Mutations in a nanobody designed against UPF0235 protein C4K48_09130

The target was UPF0235 protein C4K48_09130 from a Thorarchaeota archaeon, possibly a single domain of it.

Target sequence: MEAVDILIDMSEKSIWENERGTFIKVIVRPNSRSKEFVSEMTPEAVHLNLTGPAREGKANTELVKRMAKTLGVTTGTITMVAGHRSREKTLLVTDITREVVIQKLSEAI

Starting nanobody, numbered sequentially along the chain: QVQLQESGGGLVQAGGSLRLSCAASGSISSNHRMGWYRQAPGKQREFVAISISSFLTYAGSVKGRFTISRDNAKNTVYLQMNSLEPEDTAVYYCNVRTNRRDYWGQGTQVTVSA

This is the structural model for those sequences.
């Protein structure tokens, strides 16, 4: 019927939605020389470059600010629900759908 | 540089189907966005469907009726449009985003008559 869709293997584990909002699993790289925030979207995680130091408070603050700007939301809509002390973090963003998150992140690459 | 060639547009009665294709030249990876946008007369170009990596996303107005698919080996993206409505009438544009630069096709007209 349709051409075979060889792109999709169902691995959309890094971005999912429920009644609380949209969750985004990210892997951050602190102390990056790159000014480009979103470097890659993969089924396992959205990869991000942060310019600030590896210290959890500084990197987390930068992450939330830049994510809010990228998604077109306020920082108050973003909650880090896991990974405060880890490169692998999970963010919850309220008042935005999974579809819009994917669109906005893809526009930032 | 990326060059895009759309095909598959045309005239169809409401309830019908069309399949759009867009072949891209150049170096394109699965991490580069390929997608479809459309522009009706007097309106701004709007998002229809995007494929990037393993993600697919659709505008709310087409979800369930349109299906995007992608053949990375051929650098080609498709849009299967089912259950077409007159409101789907527009010029449909193929888009590829690579290295933070957007490339656009010339567009293909889709006209859905009542």

All structures and effects on binding reported here came from computation, and none was measured.

According to the structural model, serine in place of the binder's CDR1 residue Asn31 left binding essentially unaffected. Asn31 had rested against target Glu40, whereas serine made no lasting contact, and binder Thr57 picked up target Gln103. The Glu40 contact appeared dispensable, and the starting design was retained.

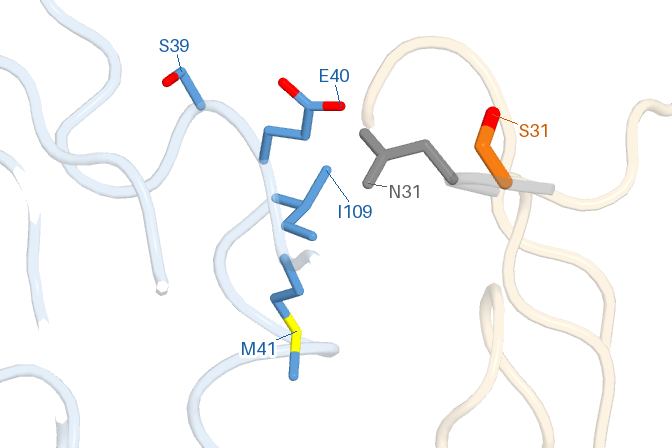
Serine in place of Asn31 near target Glu40, with the old side chain gray, the new one orange and target residues blue. The close-ups each come from a single predicted structure, whose polar contacts are dashed; the text follows the consensus of the predictions, so the two can differ.

Predicted engagement of the target intensified with valine in place of Leu56 in CDR2, and lysine in place of Arg100 and glutamine in place of Arg101 in CDR3. Lys100 preserved the salt bridge to target Glu36 but gave up arginine's hydrogen bonds to the Val38 and Ala108 backbone and its packing on Ile109. Position 56 remained peripheral, and neither residue at 101 held the target. The contacts did not explain the gain, and all three mutations were carried forward.

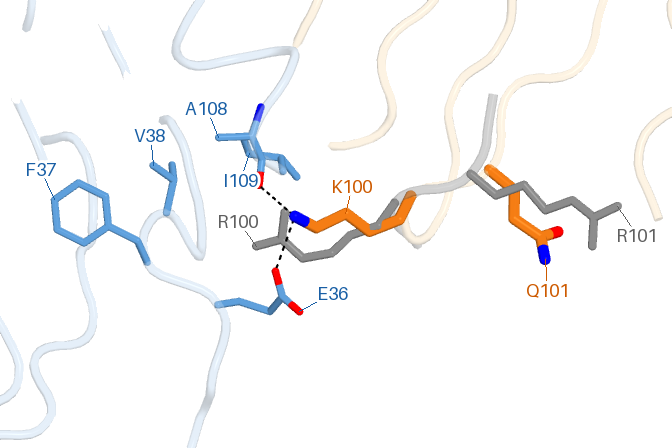
Lysine in place of Arg100 and glutamine in place of Arg101, near target Glu36, Ala108 and Ile109.

Computed against the best design so far, histidines in place of Ser53 and Phe55, with asparagine in place of Thr57, were strongly negative for binding. No reliable bound arrangement emerged. Ser53 had hydrogen-bonded to the backbone of target Met41, Phe55 had lain against Ile15, Met41, Thr42 and Ile102, and Thr57 against Glu99 and Ile102. More polar side chains probably suited this largely hydrophobic patch poorly.

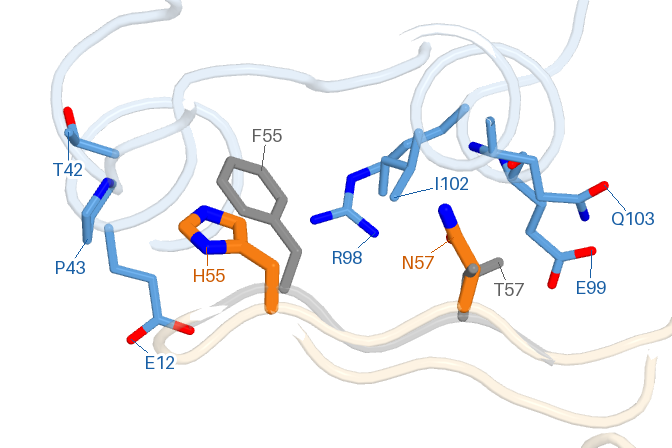
Histidine in place of Phe55 and asparagine in place of Thr57, overlaid on the earlier pose near target Thr42, Glu99 and Ile102.

With valine in place of Thr98 in CDR3, the binder's predicted affinity moved upward. Neither residue made steady contact with the target, but nearby Lys100 shifted its packing from target Glu36 to Ala108 while keeping the salt bridge. Exchanging a hydroxyl for a methyl may have altered how the loop sat. Val98 was carried forward.

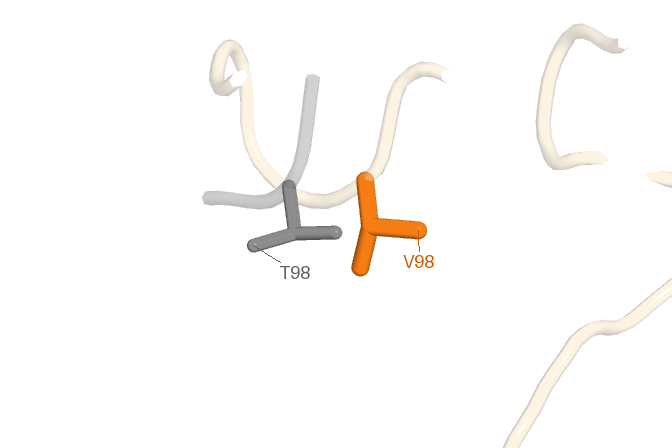
Valine in place of Thr98, with no target residue close enough to be drawn.

In the model, histidine in place of Tyr58 in CDR2 decreased binding. Neither ring engaged the target consistently, although binder Arg33 lost a hydrogen bond to target Ser106. The effect was apparently indirect.

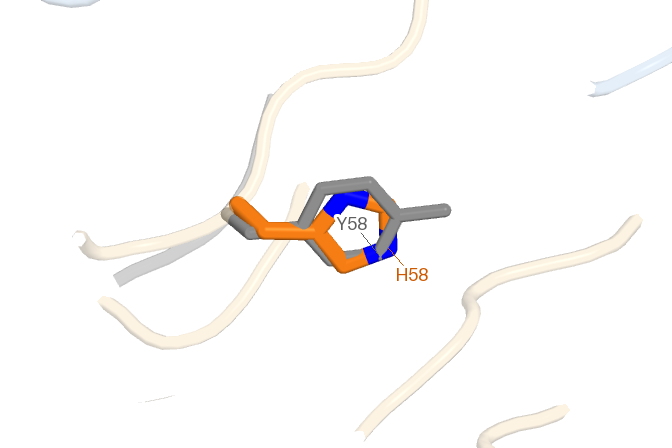
Histidine in place of Tyr58, with no target residue within drawing range.

Modelled engagement waned with alanine in place of Ser53. Lacking the hydroxyl, alanine could not reproduce the hydrogen bond to the backbone of target Met41 and only grazed that strand residue. Binder Asn31 and Lys100 also lost their packing on Glu40 and Ala108, respectively. The serine probably helped to secure this pose.

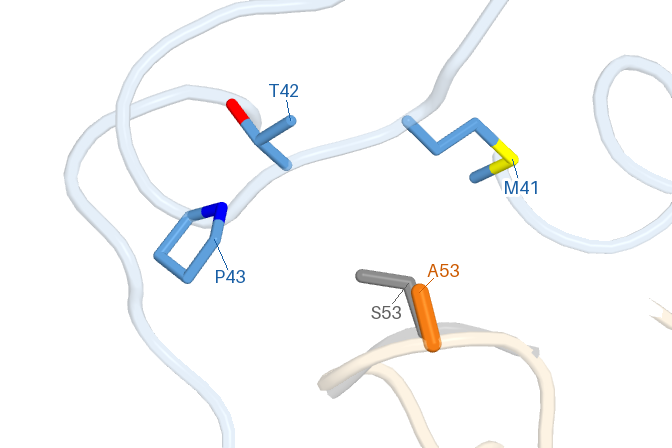
Alanine in place of Ser53, beside target Met41, Thr42 and Pro43.

Proline in place of Arg33, glycine in place of Ser53 and isoleucine in place of Val56 were together computed to be strongly negative for binding. The model could not place the variant with confidence. The side chains that had hydrogen-bonded to target Ser106 and Met41 were both gone, and proline may also have strained CDR1.

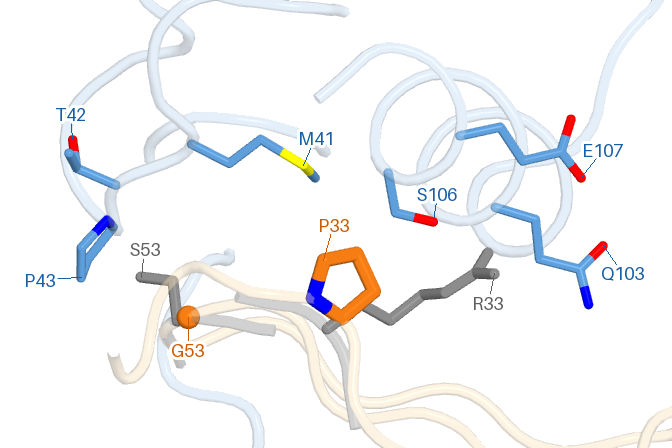
Proline in place of Arg33 and glycine in place of Ser53, overlaid on the earlier pose near target Met41 and Ser106.

With leucine in place of Ile52, proline in place of Ser53 and isoleucine in place of Arg97, predicted affinity fell sharply. No dependable pose was found. Ile52 had packed against target Met41 and Ser106, and Arg97 in CDR3 had hydrogen-bonded to the backbone of Glu107 and Ile109. Isoleucine cannot supply such bonds, but the two CDR2 mutations could equally have contributed.

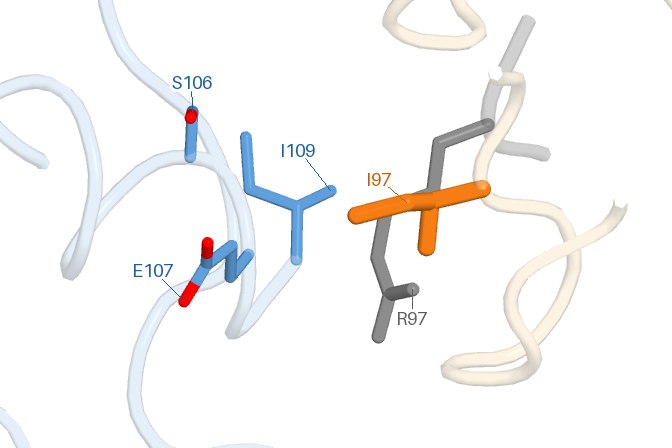
Isoleucine in place of Arg97, near target Ser106, Glu107 and Ile109.

According to the model, glycine in place of Ser53, with isoleucines in place of Val56 and Val98, decreased binding. The binder shifted, Gly53 lost the hydrogen bond to target Met41, and Ile56 reached Leu7, while position 98 stayed out of contact. Binder Ile52 moved from Met41 to Ile109, and framework Lys63 switched its salt bridge from Glu99 to Glu12. The new contacts apparently did not repay the losses.

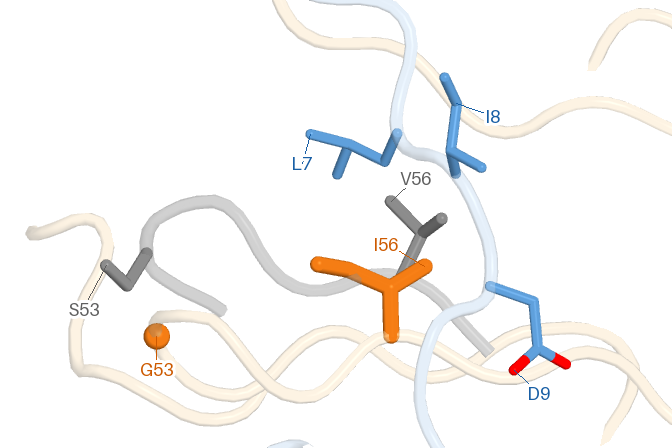
Isoleucine in place of Val56 and glycine in place of Ser53, with the old binder overlaid on the new pose near target Leu7 and Asp9.

Predicted engagement also waned with glycine in place of Thr57. Threonine had packed against target Glu99, whereas glycine only brushed Ser11 and Ile102. The pose shifted, taking binder Ile52 from Met41 and Ser106 to Ile109, and bringing Phe47 onto Glu99 and Ile50 onto Ile102. Removing the side chain seemed to permit another seating without sufficient compensation.

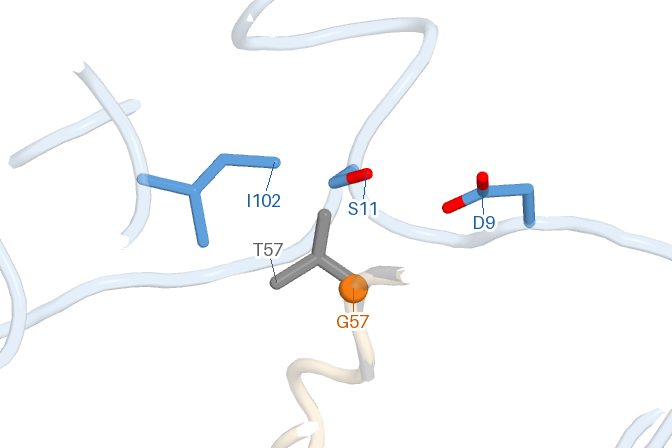
Glycine in place of Thr57, with the old binder overlaid on the new pose near target Asp9, Ser11 and Ile102.

The computed outcome of asparagine in place of Phe55, isoleucine in place of Val56 and leucine in place of Arg97 was strongly negative for binding. The variant had no credible placement. It lacked both the aromatic ring against target Ile15, Met41 and Ile102 and the arginine bonding to the target's C-terminal backbone, and either loss might have been decisive.

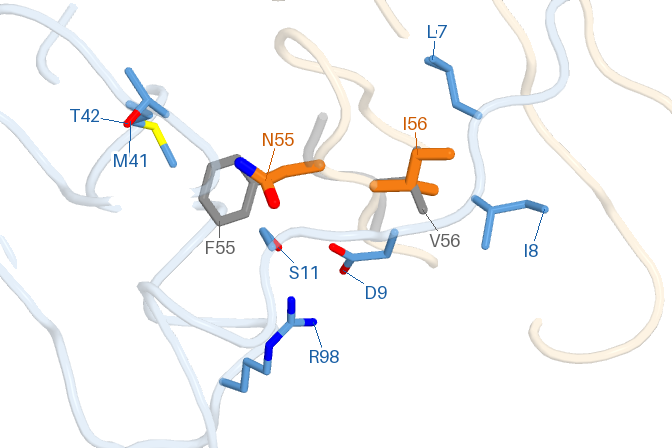
Asparagine in place of Phe55 and isoleucine in place of Val56, overlaid on the earlier pose near target Leu7, Met41 and Thr42.

With alanine in place of Ser51, threonine in place of Ser53 and serine in place of Phe55, expected affinity dropped steeply. The bound arrangement was again uncertain. Ser51 had made no lasting target contact, and threonine retained a hydroxyl at 53. The likeliest cause, though not isolated, was that a small polar serine could not cover the hydrophobic patch occupied by Phe55.

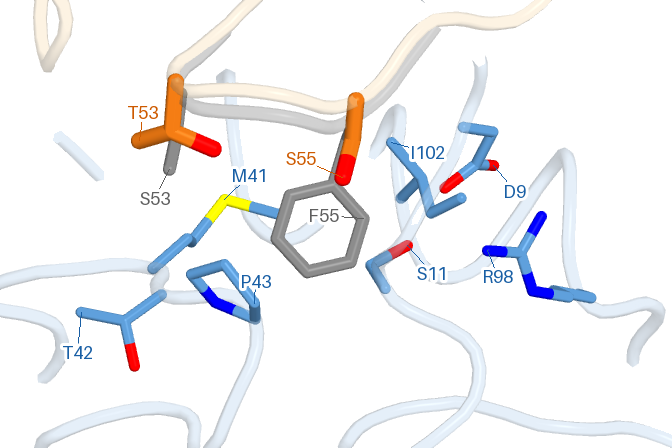
Serine in place of Phe55 and threonine in place of Ser53, overlaid on the earlier pose near target Met41, Thr42 and Ile102.

In the model, aspartate in place of Lys100 greatly decreased binding. This mutation alone left no trustworthy pose. Lysine had packed against target Ala108 and, like the original arginine, formed a salt bridge with Glu36. A short acidic side chain presumably replaced that attraction with repulsion.

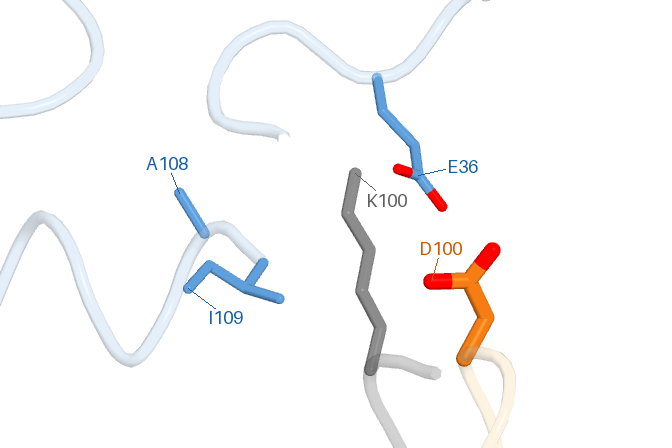
Aspartate in place of Lys100, near target Glu36, Ala108 and Ile109.

Predicted engagement waned markedly with leucine in place of Ile50, serine in place of Ile52 and aspartate in place of Val56. The model did not settle on a complex. Ile50 had rested on target Gln103, and Ile52 on Met41 and Ser106. Serine offered much less nonpolar surface, and aspartate added negative charge facing an acidic target, but these effects could not be separated.

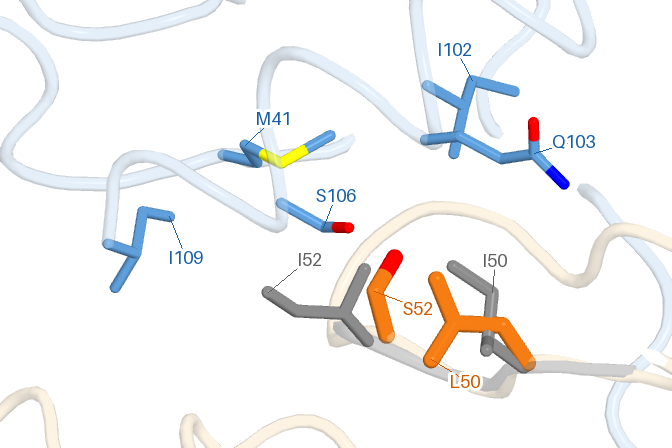
Serine in place of Ile52 and leucine in place of Ile50, overlaid on the earlier pose near target Met41, Gln103 and Ser106.

Computed against the best design so far, glutamine in place of Ser54 in CDR2 was negative for binding. Both residues packed against target Pro43, so the longer side chain found no new partner. Binder Lys100 gained contact with Ile109 and Asn31 lost Glu40, changes that did not clearly explain the decline.

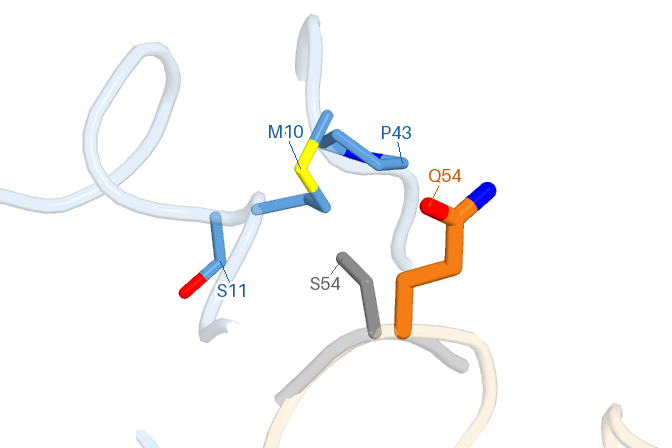
Glutamine in place of Ser54, near target Met10, Ser11 and Pro43.

With valine in place of Ile50 and leucines in place of Phe55 and Arg97, predicted affinity moved far downward. No convincing pose resulted. Positions 50 and 55 stayed hydrophobic but became smaller, possibly loosening their fit against target Gln103 and the Ile15 and Met41 patch. Leu97 also could not replace arginine's hydrogen bonds to Glu107 and Ile109.

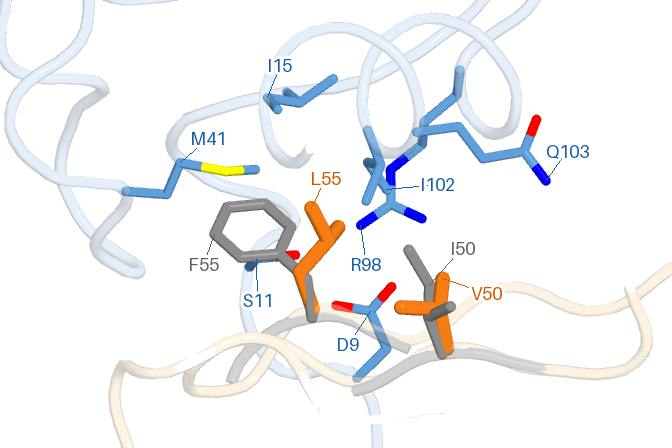
Leucine in place of Phe55 and valine in place of Ile50, overlaid on the earlier pose near target Ile15, Met41 and Gln103.

According to the model, glycines in place of Ser53 and Thr57, with histidine in place of Tyr58, greatly increased binding. The pose shifted, and binder Ile52 left target Met41 and Ser106 for Ile109, while Ile50 met Ile102 and Phe47 met Glu99. The glycines gave up the Met41 hydrogen bond and Glu99 packing and only skimmed the target. Unlike the tyrosine, His58 packed against and hydrogen-bonded to Asp9, and its backbone bonded to Asp9 and Arg98. Gly57 and His58 had each lowered predicted binding alone, as had Gly53 in other combinations, so the mutations appeared to cooperate. The glycines may have let CDR2 settle where histidine could reach Asp9. All three were carried forward.

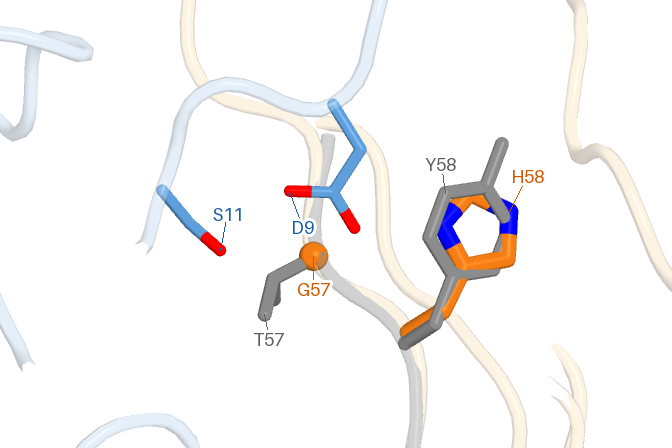
Histidine in place of Tyr58 and glycine in place of Thr57, with the old binder overlaid on the new pose near target Asp9 and Ser11.

Modelled engagement waned sharply with leucines in place of Ile50 and Val56 and glutamine in place of Arg97. Leu50 still packed against target Ile102, but Leu56 lost valine's fit against Leu7 and Asp9, and Gln97 lost the hydrogen bond to the Glu107 backbone. Binder His58 also lost its backbone bond to Asp9, and framework Arg70 and Asp71 released Asp5 and Val4. Both ends of the target thus seemed less firmly held.

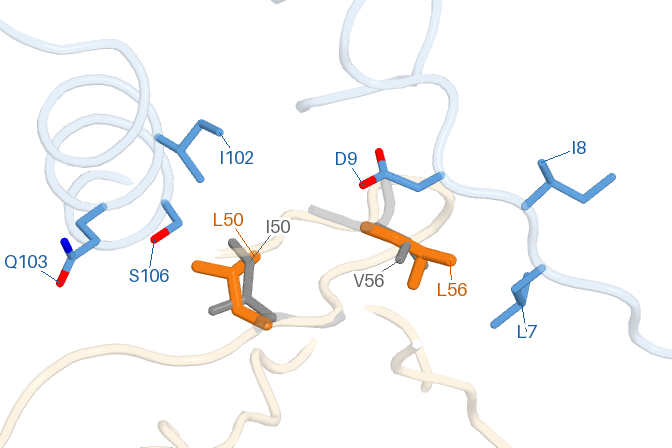
Leucines in place of Val56 and Ile50, near target Leu7, Asp9 and Ile102.

The best design overall carried Gly53, Val56, Gly57, His58, Val98, Lys100 and Gln101. It had a confidently modelled interface and was predicted to bind far better than the start.

Final sequence: QVQLQESGGGLVQAGGSLRLSCAASGSISSNHRMGWYRQAPGKQREFVAISIGSFVGHAGSVKGRFTISRDNAKNTVYLQMNSLEPEDTAVYYCNVRVNKQDYWGQGTQVTVSA

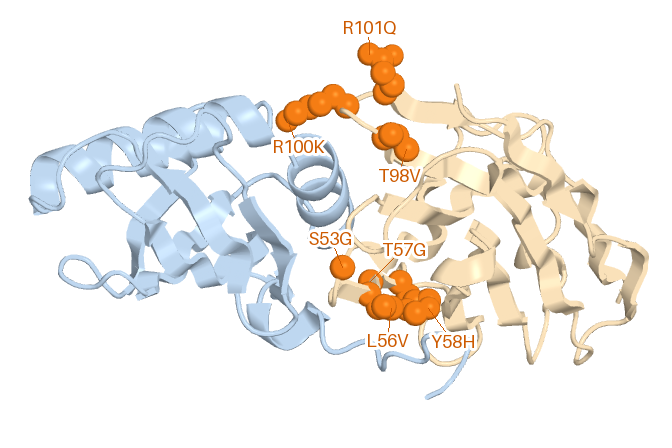
The final complex, with the target pale blue, the binder pale orange and side chains that differ from the start as orange spheres.

The predictions favored a hydrophobic CDR2 center, with Phe55 against target Ile15, Met41, Thr42 and Ile102, Ile50 against Ile102, and Ile52 against Ile109. They favored holding the target's N-terminal stretch with a compact valine at 56 and histidine at 58 against Asp9, the latter together with glycines at 53 and 57. Framework Lys63, Arg70 and Asp71 extended this contact to target Glu12, Asp5 and Val4, while Phe47, Tyr37 and CDR1 Arg33 met the helix bearing Glu99, Gln103 and Ser106. In CDR3, they favored arginine at 97 for the Glu107 backbone, valine over threonine at 98, and a positive charge at 100 for Glu36.

The clearest change to avoid was an acidic residue at 100. Every variant that replaced Phe55 or Arg97 also fared far worse, although each carried other mutations. Removing the side-chain contacts of Ser53 or Thr57 was disfavored unless both became glycine alongside His58.